Researcher: The target is an ArsR family transcriptional regulator from the Rhizobium/Agrobacterium group, and the binder is an 86-residue minibinder.

Target sequence: MSLSHSRRNQFVRLSSELLDAMANAQRLAILSILIGEEISVGSLSKRIGLSQSALSQHLSRLRSAGLVVTRRDAQTIYYRCEDSGVKQLVATLSELFPSKTPPASFGV

Starting design: SKEELEELLKKIDAFIKLLEDLLKESKFSKEAKERIKDFIEKAKRLRKFAKKLYDKPEEVDEEDEEEAMAFFEPFKGTTARELAAN

Structure prediction before any mutation:
């Protein structure tokens, strides 16, 4: 069960990527929306109040860390998050933001 | 590498600080505060592992690795969790 040298290096890199993806308030807000619904970049950009360029950068980090997945419907790409760890973290944090918790989405 | 471990340590510290700052909010329920503390504790175990791997890699054993991987247990879509399952 001990990790080999090569697997230890991989563990370190992937752990850093996961933690980097989650240690940001905007990315946590994005994840809270994606747990509750599947949404396109354009709609999410309007919901969260970020430019599509800034949002795409955040989504790229989240996808690289394995926290979000995509689905294509015709010419539109939708994002969602089904990760159980993110669900637990977001559920805990939703109590902090009362103005952002009344609807099913986390909101900005 | 030691550079990658330094980056991991910085990112663990940033995550812990974010959660510790959130714990200062008096609005959280008792249950929510306990869950945040659980995430912090697991992150501290991961930090201990990363620091030991940085300082004394030959002394890292299976127990150290299991404690570190507890942080990733809920995250089924990550390779780190996949490594913990193996």
């Amino acid at each position: 069960m001990s990790l080999s040298h090569s697997r230890r290096n991989q563990f370190v890199r992937l752990s850093s990527e996961l933690l980097d993806a989650m240690a940001n308030a905007q990315r946590l807000a994005i994840l809270s929306i994606l747990i509750g619904e599947e949404i396109s970049v354009g709609s999410l950009s309007k919901r969260i109040g970020l430019s599509q360029s800034a949002l795409s950068q955040h989504l790229s980090r989240l996808r690289s860390a394995g926290l979000v997945v995509t689905r294509r419907d015709a010419q539109t790409i939708y994002y969602r998050c089904e990760d159980s760890g993110v669900k637990q973290l977001v559920a805990t944090l939703s109590e902090l933001f009362p103005s952002k918790t009344p609807p099913a989405s986390f909101g900005v | 590498s030691k550079e990658e471990l330094e980056e991991l340590l910085k990112k663990i510290d940033a995550f812990i600080k974010l959660l510790e700052d959130l714990l200062k909010e008096s609005k959280f329920s008792k249950e929510a505060k306990e869950r945040i503390k659980d995430f912090i504790e697991k992150a501290k175990r991961l930090r201990k592992f990363a620091k030991k791997l940085y300082d004394k890699p030959e002394e890292v054993d299976e127990e150290d690795e299991e404690e570190a991987m507890a942080f990733f247990e809920p995250f089924k879509g990550t390779t780190a969790r996949e490594l913990a399952a193996n």

How does the binder sit?

Modeller: All structures and binding effects here are computed, with none measured in a laboratory. The binder's first helix runs along target Val12 to Ala23 and reaches Leu93 and Leu96. Its second touches target Phe11, Leu89 and Thr92, and its third meets the target's amino terminus, Phe11 and Met22. The following loop hydrogen-bonds to target Asp83 through Gly85, and the fourth helix touches Leu14. This is our initial template.

Researcher: Does Leu18→Ile/Phe72→Val strengthen binding?

Modeller: Yes, predicted binding strengthens, and this becomes the template. Ile18 keeps target Ala23 and adds Asn24. The smaller Val72 keeps target Phe11 but gives up Ser15 and Leu18. The contacts do not readily explain the gain, and neither mutation can be credited alone.

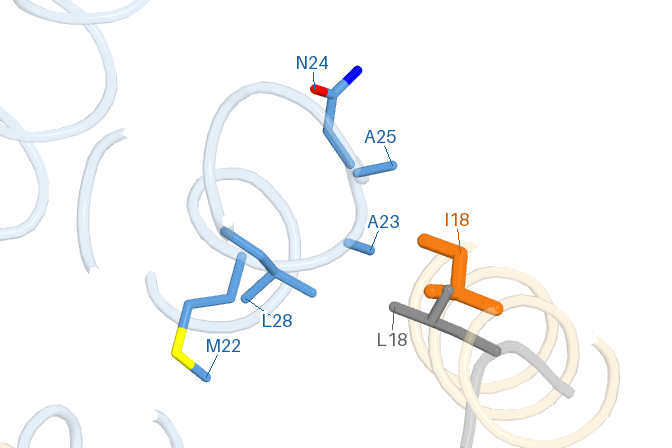
Leu18→Ile near target Ala23 and Asn24, with the old side chain gray, the new one orange and target residues blue. In every panel, a dashed line is a polar contact in that particular model; the text goes by what most predictions agree on, which may be fewer bonds.

Researcher: Would Glu4→Val/Phe15→Tyr/Glu25→Asp/Pro74→Val be a step backward?

Modeller: Yes, predicted binding worsens sharply, and the binder has no reliable placement. The template, which stays, pairs Glu4 with target Arg13 and rests Phe15 on target Leu19, Met22, Ala23 and Leu89. Losing that charge or pushing a hydroxyl into that greasy patch could hurt, but the four mutations cannot be separated.

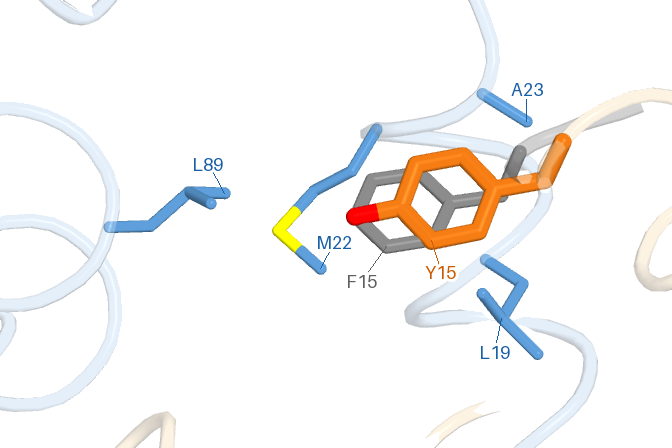
Phe15→Tyr, laid onto the earlier pose, near target Leu19, Met22, Ala23 and Leu89.

Researcher: How does Phe71→Leu stack up against the template?

Modeller: Far behind in the prediction, with no trustworthy pose, so it is dropped. Phe71 lies against target Leu19 and Met22. Leucine is also hydrophobic, so the ring's size and flat shape probably matter.

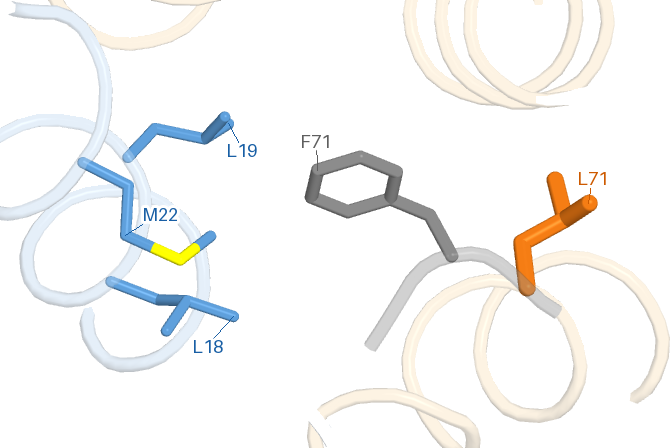
Phe71→Leu, laid onto the earlier pose, near target Leu18, Leu19 and Met22.

Researcher: What does Pro74→Tyr/Ala84→Leu do to affinity?

Modeller: It leaves predicted affinity about the same, and the template stands. Tyr74 keeps the backbone hydrogen bond to target Gly85, while the bond to target Ser84 passes to binder Phe75. Leu84 reaches target Gln10, Phe11 and Leu14, where alanine had no steady contact, yet the pair brings no net benefit.

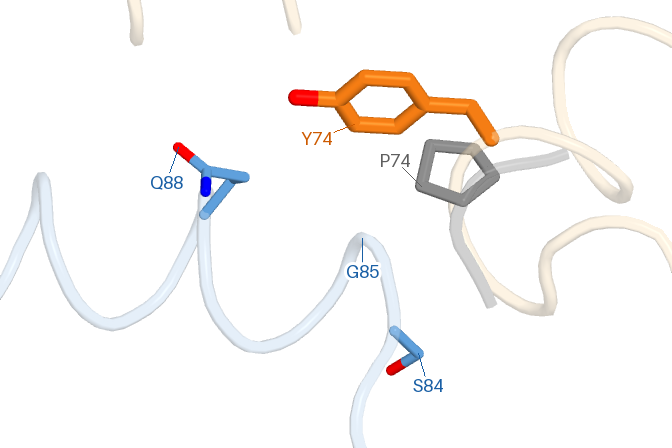
Pro74→Tyr near target Ser84, Gly85 and Gln88.

Researcher: Does Glu4→Asp/Leu83→Phe strengthen binding?

Modeller: Yes, modelled binding improves, and both carry forward. The shorter Asp4 loses the salt bridge to target Arg13 and only grazes the surface. Position 83 shifts from target Phe11 to Arg7, Gln10 and Leu14. The broader ring may be responsible, though it is not isolated here.

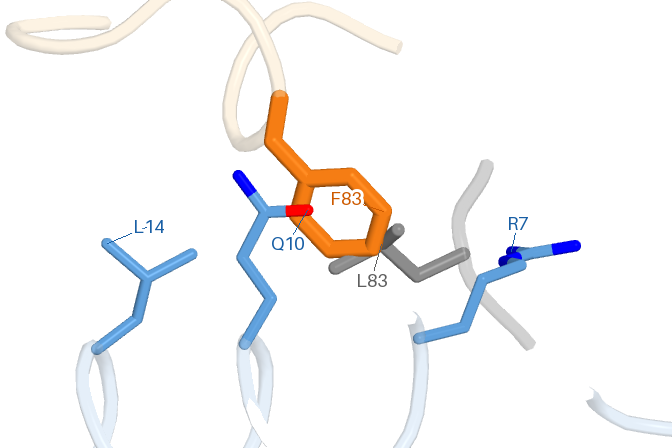
Leu83→Phe, with the old binder laid onto the new pose, near target Arg7, Gln10 and Leu14.

Researcher: Would Met69→Glu set the binder back?

Modeller: Yes, predicted binding worsens, so methionine stays. Both side chains touch target Phe11, but glutamate brings a charge to a nonpolar ring, probably shedding water without gaining a partner.

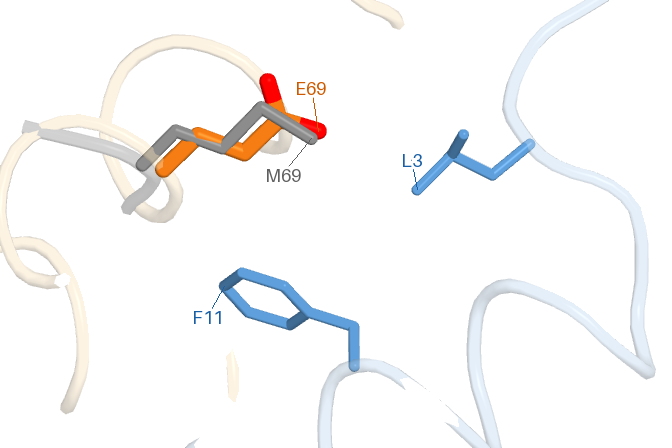
Met69→Glu near target Leu3 and Phe11.

Researcher: How does Gly77→Asn compare with the template?

Modeller: Roughly level in the prediction, and it is not kept. Neither residue touches the target steadily from this loop position, which may explain the indifference.

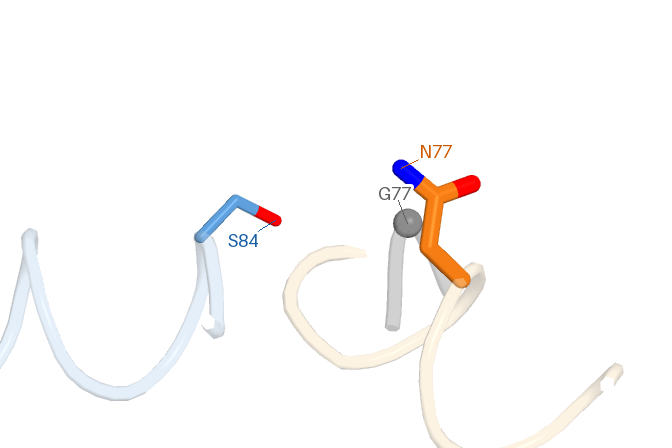
Gly77→Asn near target Ser84.

Researcher: What does Asp4→Phe/Leu46→Ile do to affinity?

Modeller: It greatly reduces predicted affinity and leaves the pose uncertain, so both are discarded. Asp4 only brushed target Val12, Arg13 and Ser16, whereas Leu46 rested on target Phe11. A bulky ring at that polar edge could be to blame, as could isoleucine's branching close to the helix backbone.

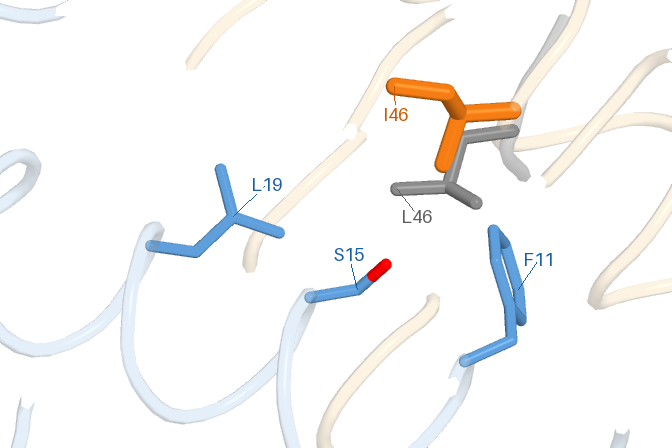
Leu46→Ile near target Phe11, Ser15 and Leu19.

Researcher: Does Leu22→Phe/Asn86→Gln strengthen binding?

Modeller: Yes, it is predicted to, giving a new template. Leu22 touched target Leu93, and Phe22 extends to Leu96 and Phe106 as well. Position 86 skims target Arg7 either way. Fuller coverage of the hydrophobic patch is a plausible reason, although the mutations come together.

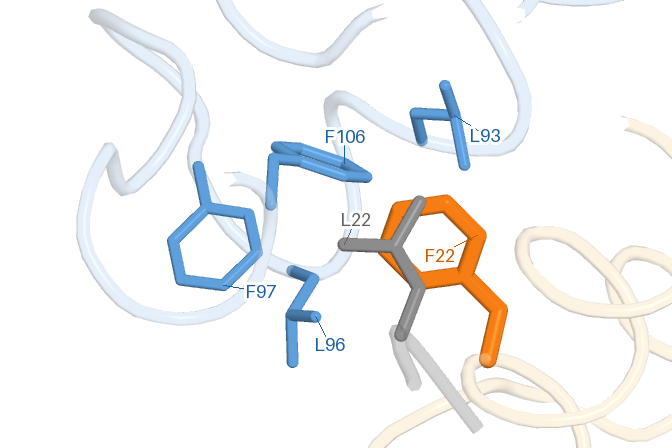
Leu22→Phe near target Leu93, Leu96, Phe97 and Phe106.

Researcher: Would Ile18→Leu be a step backward?

Modeller: No, a predicted step forward, so the original leucine returns to the template. It adds target Asn24 to Ala23, while binder Phe22 gains target Ala25 and Leu28. Leucine may seat this helix better. That hints that Val72 drove the earlier paired gain, though the surroundings have since changed.

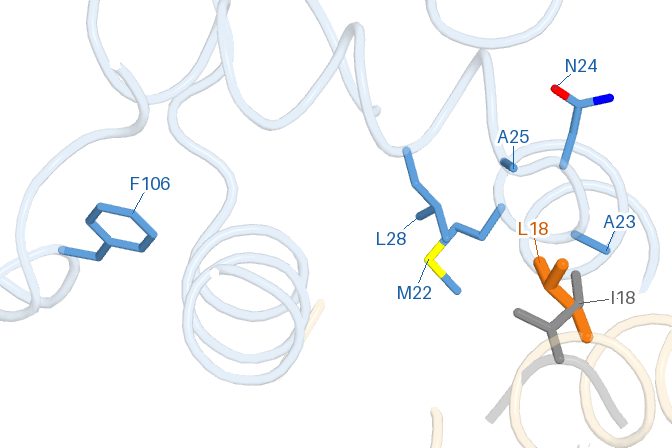
Ile18→Leu near target Ala23, Asn24, Ala25 and Leu28.

Researcher: How does Ile12→Ala stack up?

Modeller: Ahead in the prediction, and it is adopted. Isoleucine pressed on target Leu19, which alanine hardly reaches. However, binder Leu46 now meets target Ser15 and Leu19, and binder Phe71 meets target Leu18. Removing bulk seems to let the neighbours settle closer.

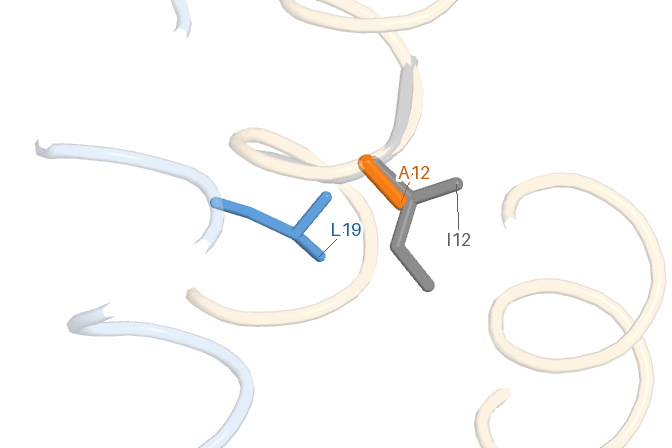
Ile12→Ala near target Leu19.

Researcher: What does Thr79→Lys do to affinity?

Modeller: Computed affinity hardly moves, so the template keeps threonine. Lysine retains target Leu14 and adds a hydrogen bond to the backbone of target Ser64. An exposed bond may gain little over bonding to water.

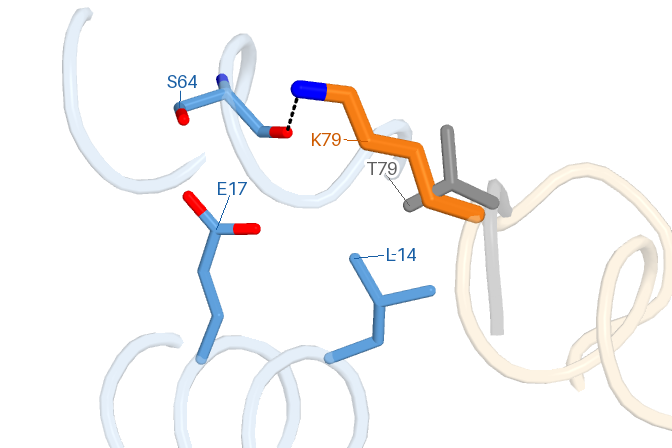
Thr79→Lys near target Leu14, Glu17 and Ser64.

Researcher: Does Ala12→Ile/Ala80→Gly/Phe83→Leu/Gln86→Asn strengthen binding?

Modeller: No, predicted binding weakens, and none is kept. Ile12 regains target Leu19 while binder Leu46 loses Ser15 and Leu19, consistent with crowding. Gly80 loses target Leu14, and position 83 trades target Leu3 and Arg7 for Gln10 and Leu14. Asn86 still bonds to target Arg7, through its own backbone. Any of these could contribute.

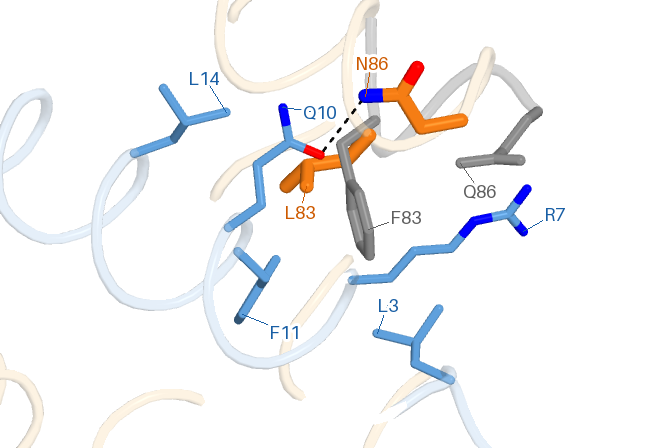
Phe83→Leu/Gln86→Asn near target Leu3, Arg7, Gln10, Phe11 and Leu14.

Researcher: Would Leu18→Arg/Ser26→Pro/Phe75→Trp/Ala80→Glu be a step backward?

Modeller: Yes, a large predicted one, without a dependable pose, so the template holds. Charges replace nonpolar contacts with target Ala23 and Leu14, and proline constrains the loop near target Leu96. Tryptophan may also overfill the site Phe75 occupies among target Leu18, Met22 and Val86. No single cause can be assigned.

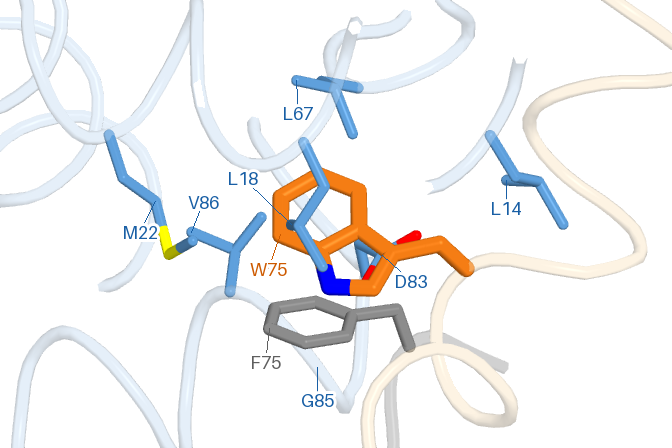
Phe75→Trp near target Leu18, Met22, Asp83, Gly85 and Val86.

Researcher: How does Val60→Ala/Met69→Pro compare with the template?

Modeller: Far behind in the prediction, with no convincing placement, and it is set aside. Val60 lay against target Arg8, and Met69 against target Leu3 and Phe11. Proline probably disrupts the third helix, though shrinking valine may cost something too.

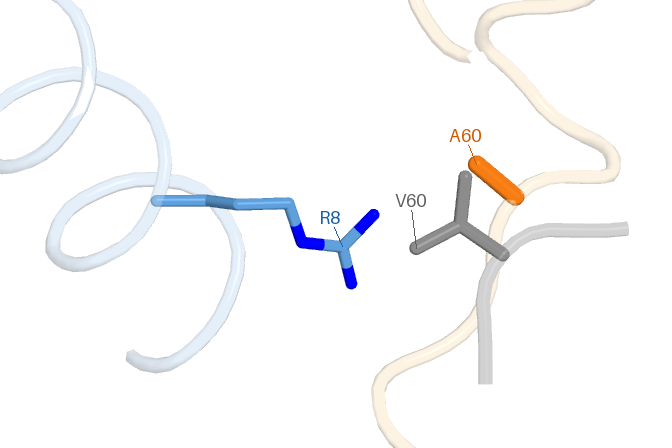
Val60→Ala near target Arg8.

Researcher: What does Glu65→Gln/Thr79→Asn do to affinity?

Modeller: Predicted affinity stays about the same, as does the template. Gln65 loses the salt bridge to target Arg8 and moves its hydrogen bond from target Leu3 to Met1. Asn79 keeps target Leu14 and adds bonds to the backbone of Ser64 and Ala65. These changes may cancel, or each may matter little.

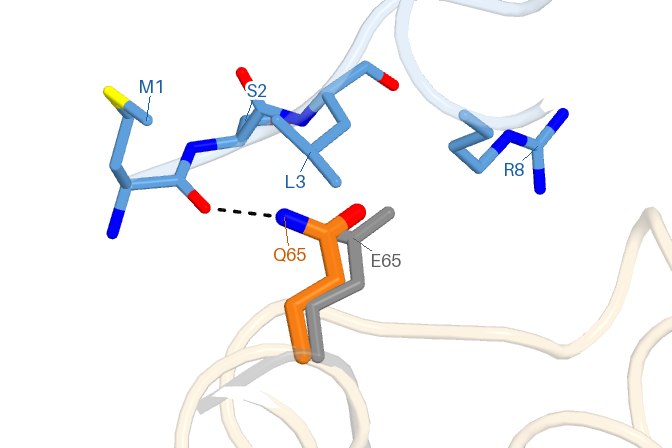
Glu65→Gln near target Met1, Ser2, Leu3 and Arg8.

Researcher: Does Ile36→Leu/Asp61→Thr/Thr79→Lys/Ala84→Leu strengthen binding?

Modeller: Yes, predicted binding strengthens, and all four enter the template. Leu36 adds target Leu96 to Thr92 and Leu93, while binder Phe22 gains target Phe97. Lys79 bonds with the backbone of target Ser64 and Ala65, Leu84 reaches target Phe11, and position 61 still makes no steady contact. Lys79 alone was level, so the gain probably needs at least one of the others.

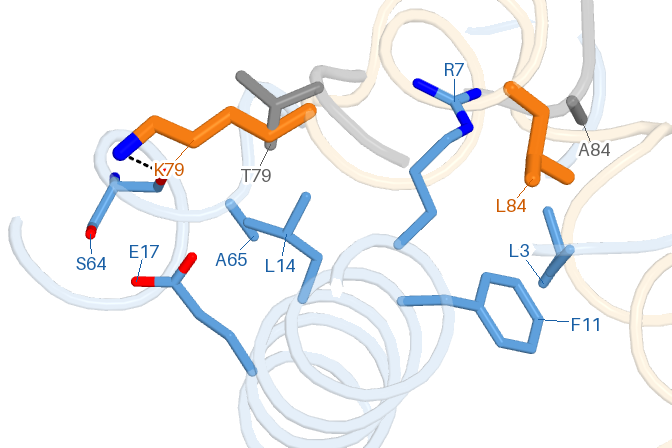
Thr79→Lys/Ala84→Leu near target Phe11, Leu14, Ser64 and Ala65.

Researcher: Which design is best overall?

Modeller: This latest template, which has a confidently modelled interface and is predicted to bind far better than the start.

Final design: SKEDLEELLKKADAFIKLLEDFLKESKFSKEAKERLKDFIEKAKRLRKFAKKLYDKPEEVTEEDEEEAMAFVEPFKGTKAREFLAQ

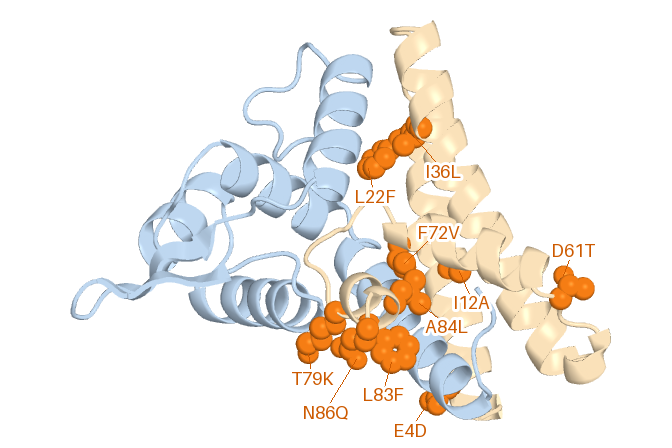
The whole final complex, with the target pale blue, the binder pale orange and side chains that differ from the start as orange spheres.

Researcher: What does this target want from a binder?

Modeller: The predictions favor a broad, closely fitted hydrophobic surface. Binder phenylalanines at 15, 71 and 75 surround target Met22 and the nearby leucines, with the most direct evidence for Phe71. Binder Phe22 and Leu36 cover the patch around target Leu93, while binder Leu46, Met69, Val72, Phe83 and Leu84 gather around target Phe11. Fit matters as well as size, since the binder does better with alanine at 12 and leucine at 18 than with isoleucine at either.

The predictions argue against shrinking Phe71 to leucine or putting a negative charge at 69. More tentatively, because they come only in combinations, avoid proline in the third helix, bulkier rings at 15 and 75, and charges at 18 and 80. Polar substitutions at binder positions 77 and 79 appear tolerated but offer little alone.